# Mutations in an antibody Fv against an RRM domain-containing protein

The target was an RRM domain-containing protein from a Bdellovibrionales bacterium: MKVLIENLCSGVSNEDLSCLMGNLKGFVGTYLKKDKSGMSEGVGYALFETLLDGRRAILQCNGIKMHGREIKISPITEIPCSVVRGDFWR

Starting Fv (heavy chain H: and light chain L:, each numbered sequentially): VH: EVKLVESGGDLVKPGGSLKLSCAASGFTFSKYYMSWVRQTPDKRLEWVATIDPLEDETYYPDSVKGRFTISRDNAKNTLYLQMSSLKSEDTAMYYCARINPAAPPYDIYWGQGTTVTVSS VL: DIELTQSPSSLTVTAGEKVTMSCKSSQSLLNRGSKKNQLTWYQQKPGQPPKLLIYWASNRYSGVPDRFTGSGSGRDFTLTISSVQAEDLAVYYCQNGGPDSMTFGAGTKLELK

This is the structural model for those sequences.
């Protein structure tokens, strides 16, 4: 299952996302979306092995404060082409 | 204010049954993993059972598997532990615990405990 | 199954002394996804439930005094109290695992002379 992570402060790194989610059952990986200049767009993605694993992750993490802002996590049916990498989907 | 209040601890004979309850308030109960952890008279802490926030999965160590059943009623904000075939080794203070495994930190909140004594 | 071995089982010290206690794991506690050592320290004072002290091996929980220091990685972890005070009389437990499997060490009891 794929999830969308929004409302990230510009200071949130992919390592911060992995730290938050890396212990959750079924976690596969995270990706932080960056603009052309390499700056965070405040948006990231995470992949979980099962639908249930993704639903638990949303339930556990939605609304958690990261660097002072409440993150928003929701299900997504498709990852944008600009974030497709072989490593993310392994 | 988060509160977890355990009840139902009692003196029972070996082979007996007992049901513990944990009343939760001050948080969205259905969002969290809920667990029972016991402390034996020698002060050892032992995990007993966990139920996931979606009620689909329950987890037990081998020492209680098949004898204990964790359940929850999200409408009543109440966690339960049904214990059967009780042994003297089950004598302990039983704590209700709220768990969120997302970092940071591991958000484990402990109740005050209820005492179960299994003695002839 | 992960086993946690705490040593010593008890310590008796004078107030103001430095105390060190050990927690050793049968397997590495480094989580590949989070890159954090998944070891938690709890303090339990007489008549109270356990209280979170240190998470991720070395991070103090909010309100925990600076005299408490967690260290170590992989399989070997240490809790240090730089200058023991009377209110530090407690049993200290290390813990590993998530909601689906939890393991606690047997505890180290701290007593003052």
């Amino acid at each position: 299952m794929k999830v969308l992570i929004e409302n990230l402060c510009s200071g949130v790194s992919n390592e911060d996302l992995s730290c938050l989610m890396g212990n959750l059952k079924g976690f596969v990986g995270t990706y932080l979306k960056k603009d052309k200049s390499g700056m965070s767009e405040g948006v990231g993605y995470a992949l979980f092995e099962t639908l249930l694993d993704g639903r638990r992750a949303i339930l556990q993490c939605n609304g958690i404060k990261m660097h002072g802002r409440e993150i928003k996590i929701s299900p997504i049916t498709e990852i944008p082409c600009s974030v497709v990498r072989g490593d993310f989907w392994r | 204010e988060v509160k977890l209040v355990e009840s139902g601890g009692d003196l029972v004979k070996p082979g007996g049954s007992l049901k513990l309850s944990c009343a939760a308030s001050g948080f969205t109960f259905s969002k969290y993993y809920m667990s029972w952890v016991r402390q034996t008279p020698d002060k050892r802490l032992e995990w007993v059972a966990t139920i996931d926030p979606l009620e689909d999965e329950t987890y037990y160590p081998d020492s209680v598997k098949g004898r204990f059943t964790i359940s929850r009623d999200n409408a009543k904000n109440t966690l339960y532990l049904q214990m059967s075939s009780l042994k003297s080794e089950d004598t302990a203070m039983y704590y209700c615990a709220r768990i969120n495994p997302a970092a940071p930190p591991y958000d484990i909140y402990w109740g005050q405990g209820t005492t179960v004594t299994v003695s002839s | 199954d992960i086993e946690l071995t705490q040593s010593p089982s008890s310590l008796t010290v004078t107030a103001g002394e430095k105390v060190t206690m050990s927690c050793k794991s049968s397997q590495s506690l480094l989580n590949r996804g989070s890159k954090k050592n998944q070891l938690t320290w709890y303090q339990q004072k007489p008549g109270q439930p356990p209280k979170l002290l240190i998470y991720w091996a070395s991070n103090r929980y909010s309100g925990v005094p600076d005299r408490f220091t967690g260290s170590g990685s992989g399989r070997d972890f240490t809790l240090t109290i730089s200058s023991v005070q009377a209110e530090d009389l407690a049993v200290y437990y290390c813990q590993n695992g998530g909601p689906d499997s939890m393991t606690f060490g047997a505890g180290t009891k701290l007593e003052l002379k």

Every structure and every rise, fall or lack of change in affinity described here was computed, not measured.

## Variant 1: K to G at H:31, D to S at H:52, E to K at H:57

In CDR-H1, H:K31 contacted target L59, Q60 and N62. In CDR-H2, H:D52 and H:E57 formed salt bridges with target R56, and H:E57 another with K25. Predicted affinity was lower, and no reliable pose emerged. Removing both acids beside an arginine was a plausible cause, though no mutation was tested alone.

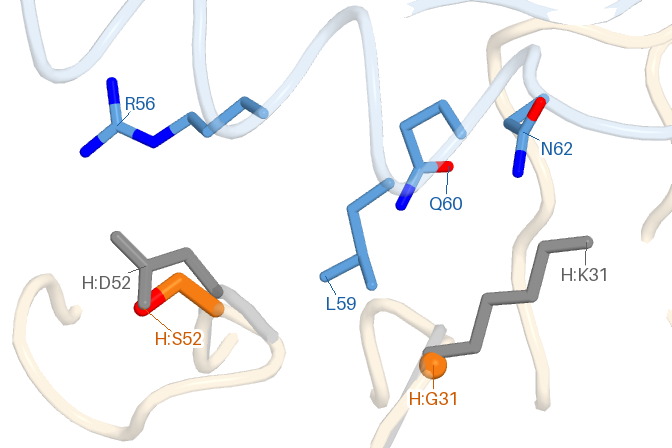
K to G at H:31 and D to S at H:52 (old gray, new orange), overlaid on the earlier pose near target R56, L59, Q60 and N62 (blue). In every panel, a dashed line is a polar contact in that particular model; a bond that most other predictions lack is treated as absent in the text.

## Variant 2: D to W at H:56

H:D56 in CDR-H2 grazed target L52. Tryptophan gave lower predicted affinity and an uncertain pose, perhaps because its indole was too large.

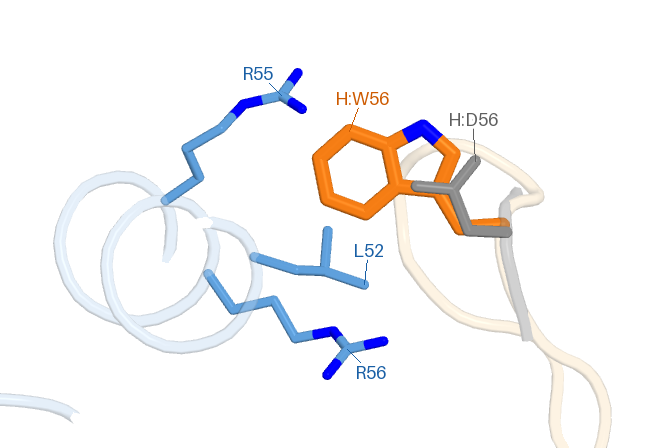
D to W at H:56, overlaid on the earlier pose near target L52, R55 and R56.

## Variant 3: L to Y at H:54, A to L at H:102

H:L54 in CDR-H2 rested against target R55 and L59, while H:A102 in CDR-H3 brushed L20, L24, Q60, C61 and I64. With both enlarged, predicted affinity was lower. The complex could not be modelled reliably; either side chain may have crowded the interface.

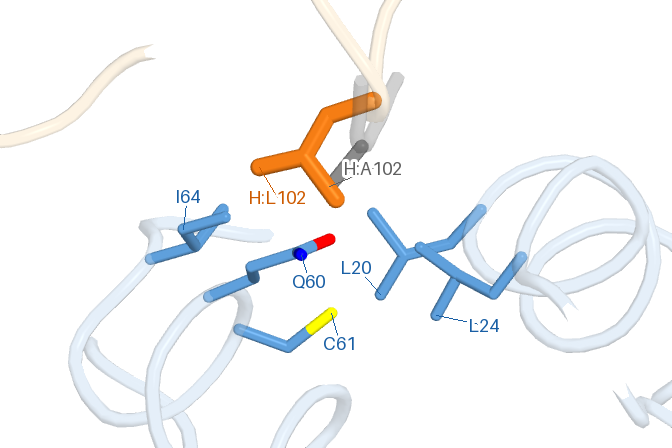
A to L at H:102, with target L20, L24, Q60, C61 and I64.

## Variant 4: P to N at H:53, Y to N at H:59

Within CDR-H2, H:P53 lay against target L59, and H:Y59 skimmed K25 and R56. Predicted affinity was lower, with no dependable pose. Polar asparagine may have suited the leucine less than proline's rigid, nonpolar ring did.

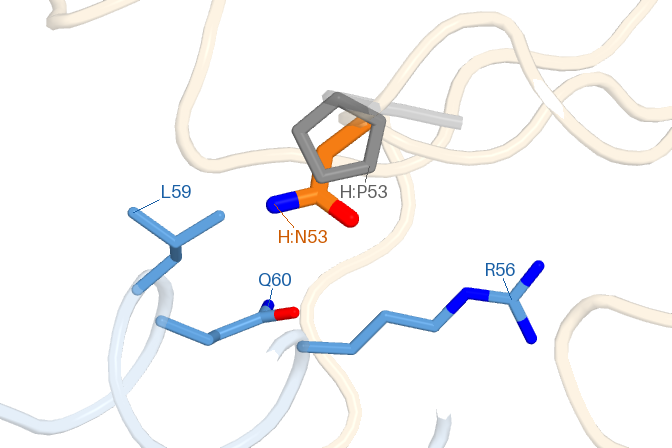
P to N at H:53, with target R56, L59 and Q60.

## Variant 5: A to Y at H:103

H:A103 in CDR-H3 just reached target L20. Predicted affinity was essentially unchanged, so the starting Fv remained the best design so far. Tyrosine packed against target C19 and L20, a gain possibly offset by polar contacts lost elsewhere with N23, K25 and Q60.

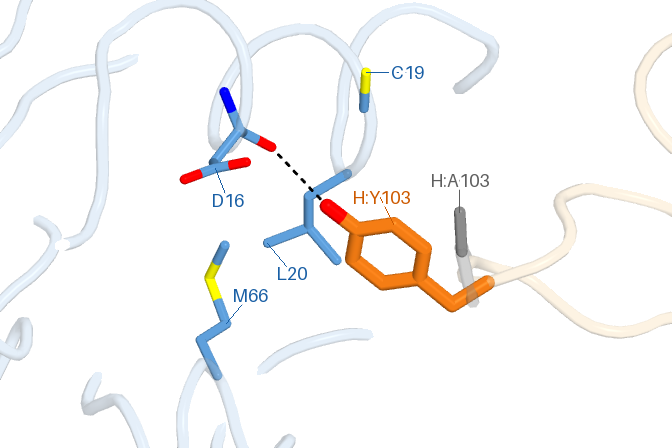
A to Y at H:103, with target D16, C19, L20 and M66.

## Variant 6: D to I at H:56

H:D56 made only marginal contact with target L52. Isoleucine gave higher predicted affinity and was carried forward. Both H:I56 and H:E57 now packed against target L52, and H:D52 and H:P53 against R56, although a hydrogen bond to Q60 and the K25 salt bridge disappeared. A medium-sized hydrophobic residue probably matched the leucine better than charged aspartate or bulky tryptophan.

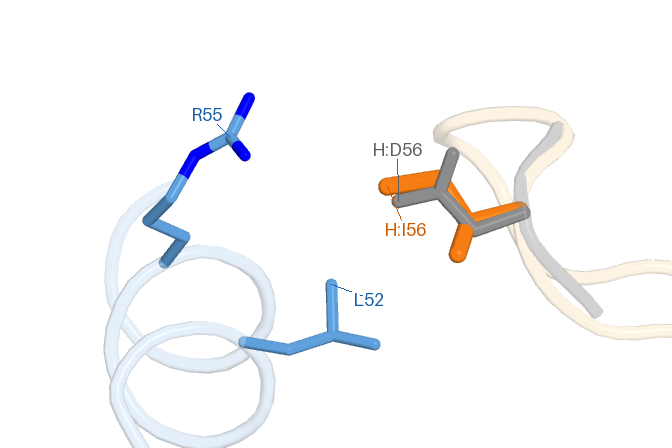
D to I at H:56, with target L52 and R55.

## Variant 7: Y to D at H:33, Y to G at H:106

H:Y33 in CDR-H1 hydrogen-bonded to target R56 and lay against R56 and Q60. H:Y106 in CDR-H3 packed against target N23 and hydrogen-bonded to its backbone. Predicted affinity was far lower and the pose uncertain, plausibly because two aromatic surfaces were removed.

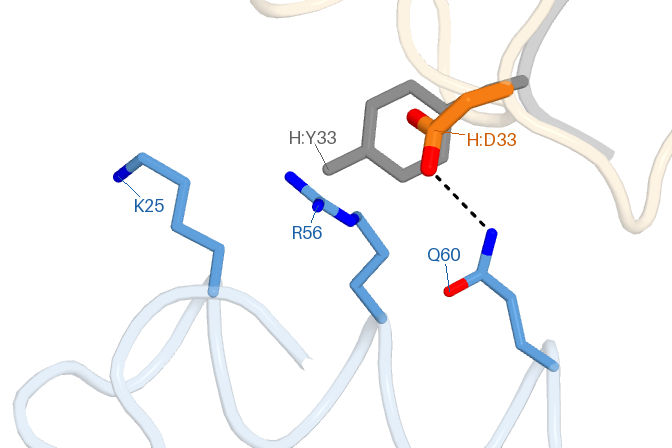
Y to D at H:33, with target K25, R56 and Q60.

## Variant 8: Y to R at H:33

Only H:Y33, the partner of target R56 and Q60, was mutated. Arginine gave much lower predicted affinity and no trustworthy pose. Charge repulsion may have compounded the loss of the ring.

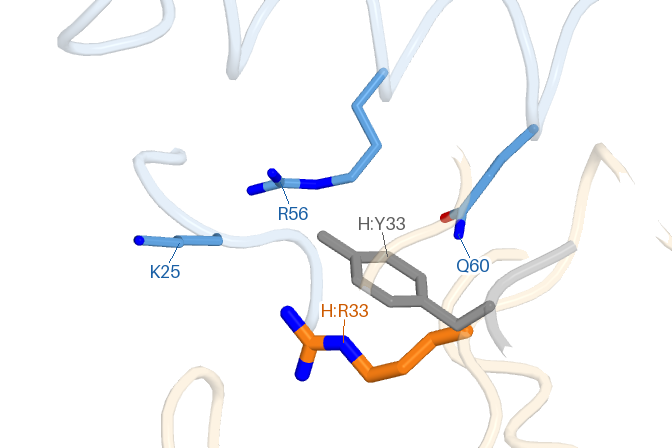
Y to R at H:33, with target K25, R56 and Q60.

## Variant 9: P to Q at H:105, S to H at L:34

H:P105 in CDR-H3 rested on target N23, while L:S34 in CDR-L1 touched G22 and hydrogen-bonded to N23. Predicted affinity was lower. Histidine kept serine's contacts and added target C19, and L:K36 gained a salt bridge with E15, but H:Q105 made no stable contact. Losing proline's packing and rigidity may have outweighed the gains.

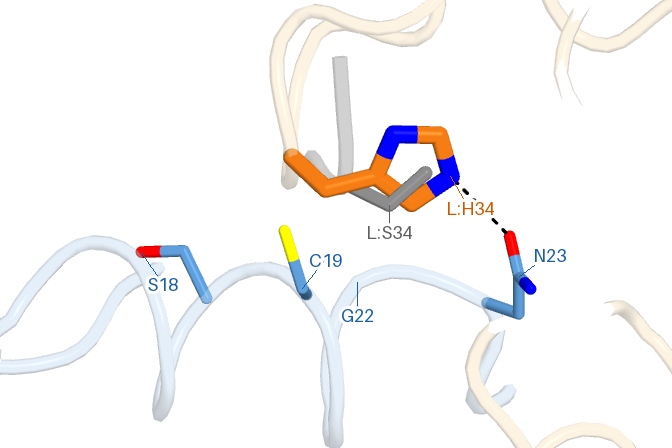
S to H at L:34, with target S18, C19, G22 and N23.

## Variant 10: P to W at H:53, L to M at H:54, K to L at L:36

H:P53 and H:L54 together covered target R55, R56 and L59, and L:K36 in CDR-L1 contacted C19. This variant had far lower predicted affinity and no reliable pose. Tryptophan may not have fitted against the target helix, but its effect was not isolated.

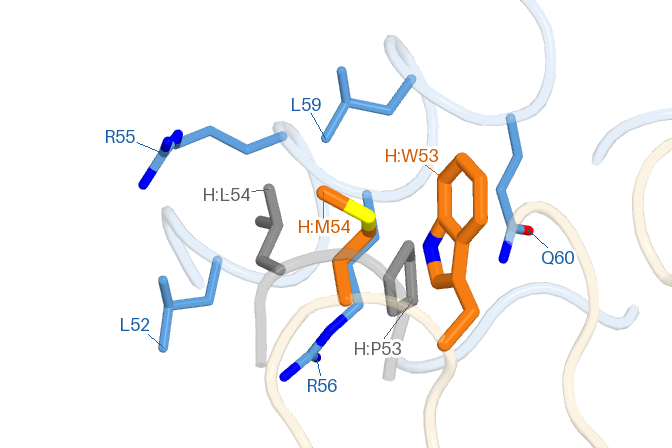
P to W at H:53 and L to M at H:54, with target R55, R56 and L59.

## Variant 11: P to L at H:101, Y to F at H:106

In CDR-H3, H:P101 lay against target Q60, and H:Y106 packed against N23 and bonded to its backbone. Predicted affinity was higher, and both mutations joined H:I56 in the best design so far. Leucine met target L24, phenylalanine kept the N23 packing, and L:D100 gained a salt bridge with K25. These contacts apparently outweighed the hydrogen bonds to N23 lost at H:106 and L:S34, though neither mutation could be credited alone.

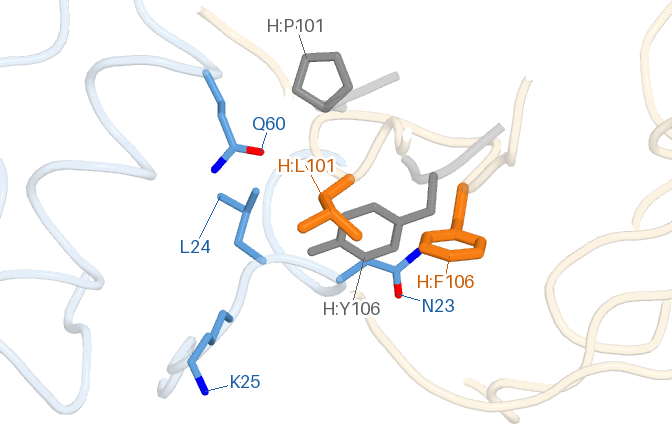
P to L at H:101 and Y to F at H:106, with target N23, L24, K25 and Q60.

## Variant 12: S to G at H:30, A to Y at H:103, G to H at L:33

H:S30 in CDR-H1 grazed target L59, H:A103 shared a backbone hydrogen bond with L20, and L:G33 in CDR-L1 brushed S18 and F27. Predicted affinity was far higher, and all three mutations were kept.

L:H33 hydrogen-bonded to the backbone of target F27 and packed against F27 and V28. H:Y103 met target I64, H:G30 stayed peripheral, and L:S34 lost its packing against G22. Histidine plausibly extended the interface where glycine had no side chain. Tyrosine had been neutral in variant 5, but had a different partner here and may also have contributed.

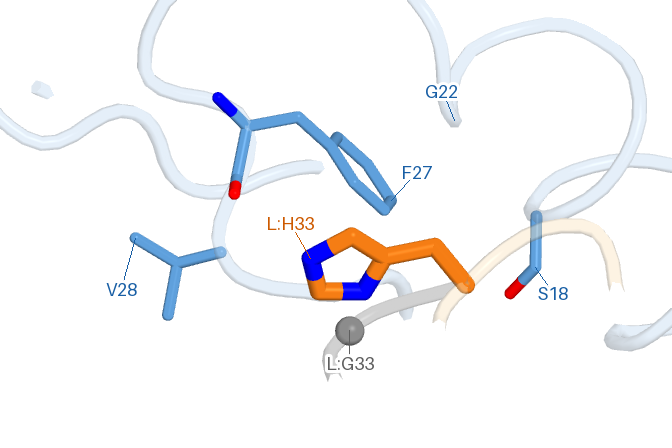
G to H at L:33, with target S18, G22, F27 and V28.

## Variant 13: Y to H at H:33, N to D at L:31

H:Y33 engaged target R56 and Q60, and L:N31 in CDR-L1 hydrogen-bonded to the G22 backbone. Much lower predicted affinity followed, with an uncertain pose. Histidine may have lacked tyrosine's reach, and aspartate could not replace asparagine as a hydrogen-bond donor.

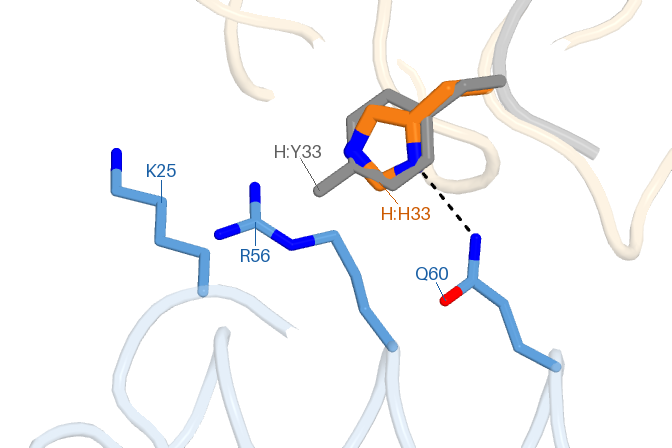
Y to H at H:33, with target K25, R56 and Q60.

## Variant 14: F to M at H:106, Q to Y at L:38

H:F106 by now only skimmed target C19, L20 and N23, while L:Q38 in CDR-L1 hydrogen-bonded to N23. Predicted affinity was far lower. L:Y38 and H:P105 packed against target N23 and methionine grazed it, but the hydrogen bond was gone. H:A102 and H:Y103 lost their packing against target Q60 and I64, suggesting that CDR-H3 had shifted.

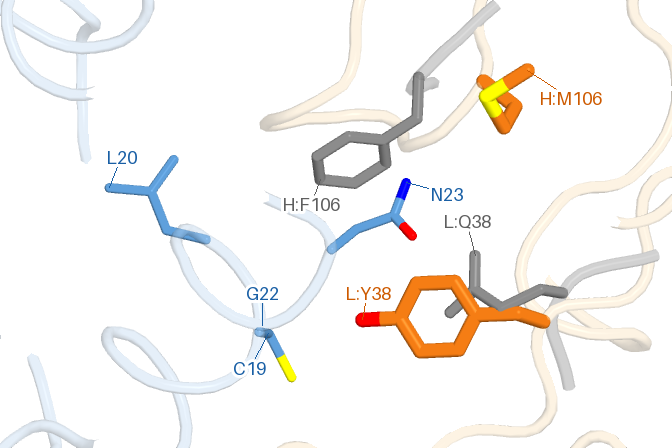
Q to Y at L:38 and F to M at H:106, with target C19, L20, G22 and N23.

## Variant 15: E to K at H:57, F to G at H:106

H:E57 paired with target R56 and lay against L52; H:F106 lightly touched C19, L20 and N23. The mutations left predicted affinity far lower. Lysine merely brushed target R56, glycine made no lasting contact, and the same CDR-H3 packing was lost as in variant 14. Charge reversal probably hurt, and the ring may have been bracing the loop.

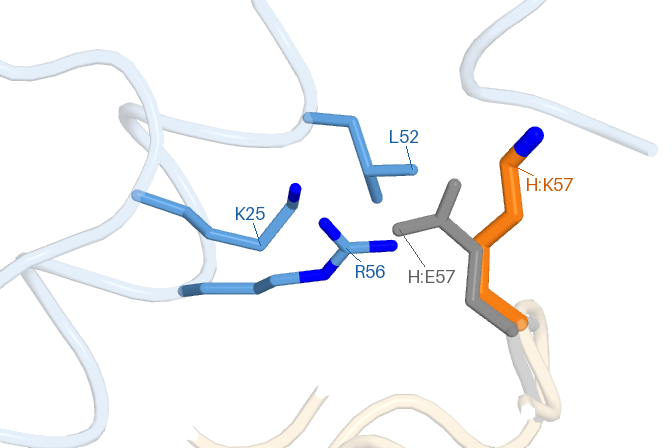
E to K at H:57, with target K25, L52 and R56.

## Variant 16: N to G at L:31, K to L at L:36

L:N31 bonded to the backbone of target G22, and L:K36 rested on C19. Predicted affinity was much lower. Glycine held no consistent contact and leucine scarcely reached the cysteine, so the shorter side chains probably loosened CDR-L1's hold on this helix.

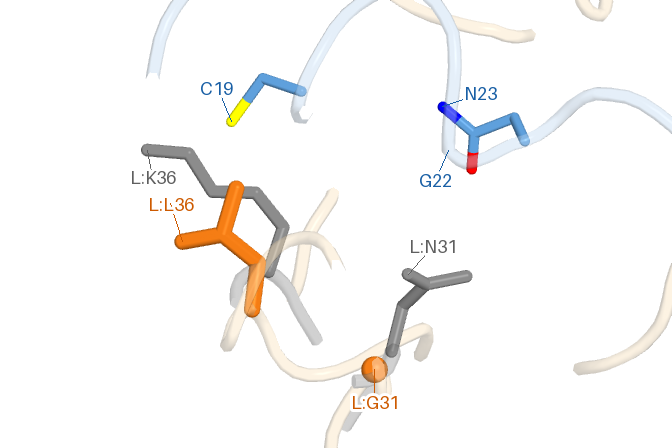
N to G at L:31 and K to L at L:36, with target C19, G22 and N23.

## Variant 17: Y to G at H:33, L to V at H:54, Y to F at H:59

H:Y33 contacted target R56 and Q60, H:L54 covered R55, R56 and L59, and H:Y59 grazed K25 and R56. Predicted affinity was far lower, without a dependable pose. Given variant 8, losing H:Y33 was the likeliest cause.

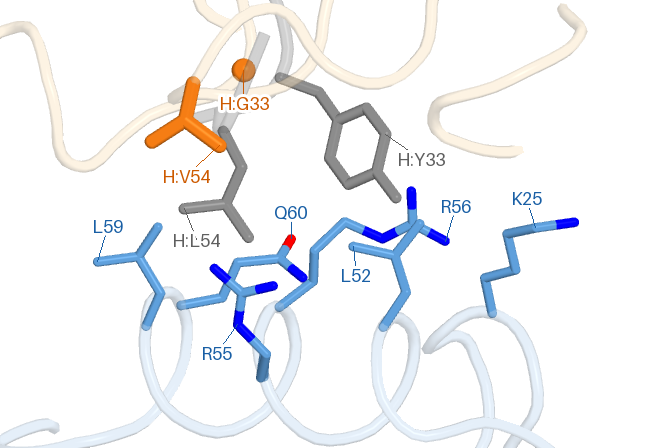
L to V at H:54 and Y to G at H:33, overlaid on the earlier pose near target R55, R56, L59 and Q60.

## Final design and target preferences

Variant 12 was best overall, with far higher predicted affinity than the starting Fv. It carried H:G30, H:I56, H:L101, H:Y103, H:F106 and L:H33.

Final sequence: VH: EVKLVESGGDLVKPGGSLKLSCAASGFTFGKYYMSWVRQTPDKRLEWVATIDPLEIETYYPDSVKGRFTISRDNAKNTLYLQMSSLKSEDTAMYYCARINLAYPPFDIYWGQGTTVTVSS VL: DIELTQSPSSLTVTAGEKVTMSCKSSQSLLNRHSKKNQLTWYQQKPGQPPKLLIYWASNRYSGVPDRFTGSGSGRDFTLTISSVQAEDLAVYYCQNGGPDSMTFGAGTKLELK

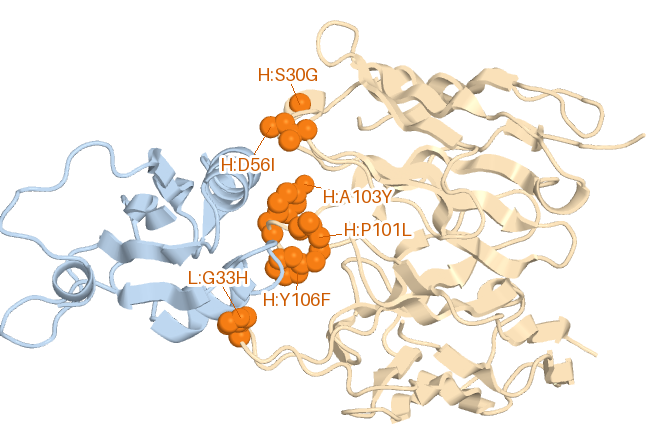
The final complex, with target pale blue, binder pale orange and mutated side chains as orange spheres.

The predictions favored surrounding target R56 with tyrosine at H:33 and acids at H:52 and H:57, and covering nearby L52 and L59 with modestly sized nonpolar residues at H:53, H:54 and H:56. In CDR-H3, they favored a combination of leucine at H:101, small alanine at H:102, proline at H:105 and aromatic rings at H:103 and H:106. In the light chain, they preferred amides at L:31 and L:38 for hydrogen bonds to target G22 and N23, L:K36 and L:W56 against C19, and histidine at L:33 reaching F27 and V28.

The predictions disfavored replacing H:Y33, placing positive charge beside target R56, putting large aromatics at H:53, H:54 or H:56, and removing the H:106 ring. Most of these preferences came from combined mutations; only H:33, H:56 and H:103 were tested singly.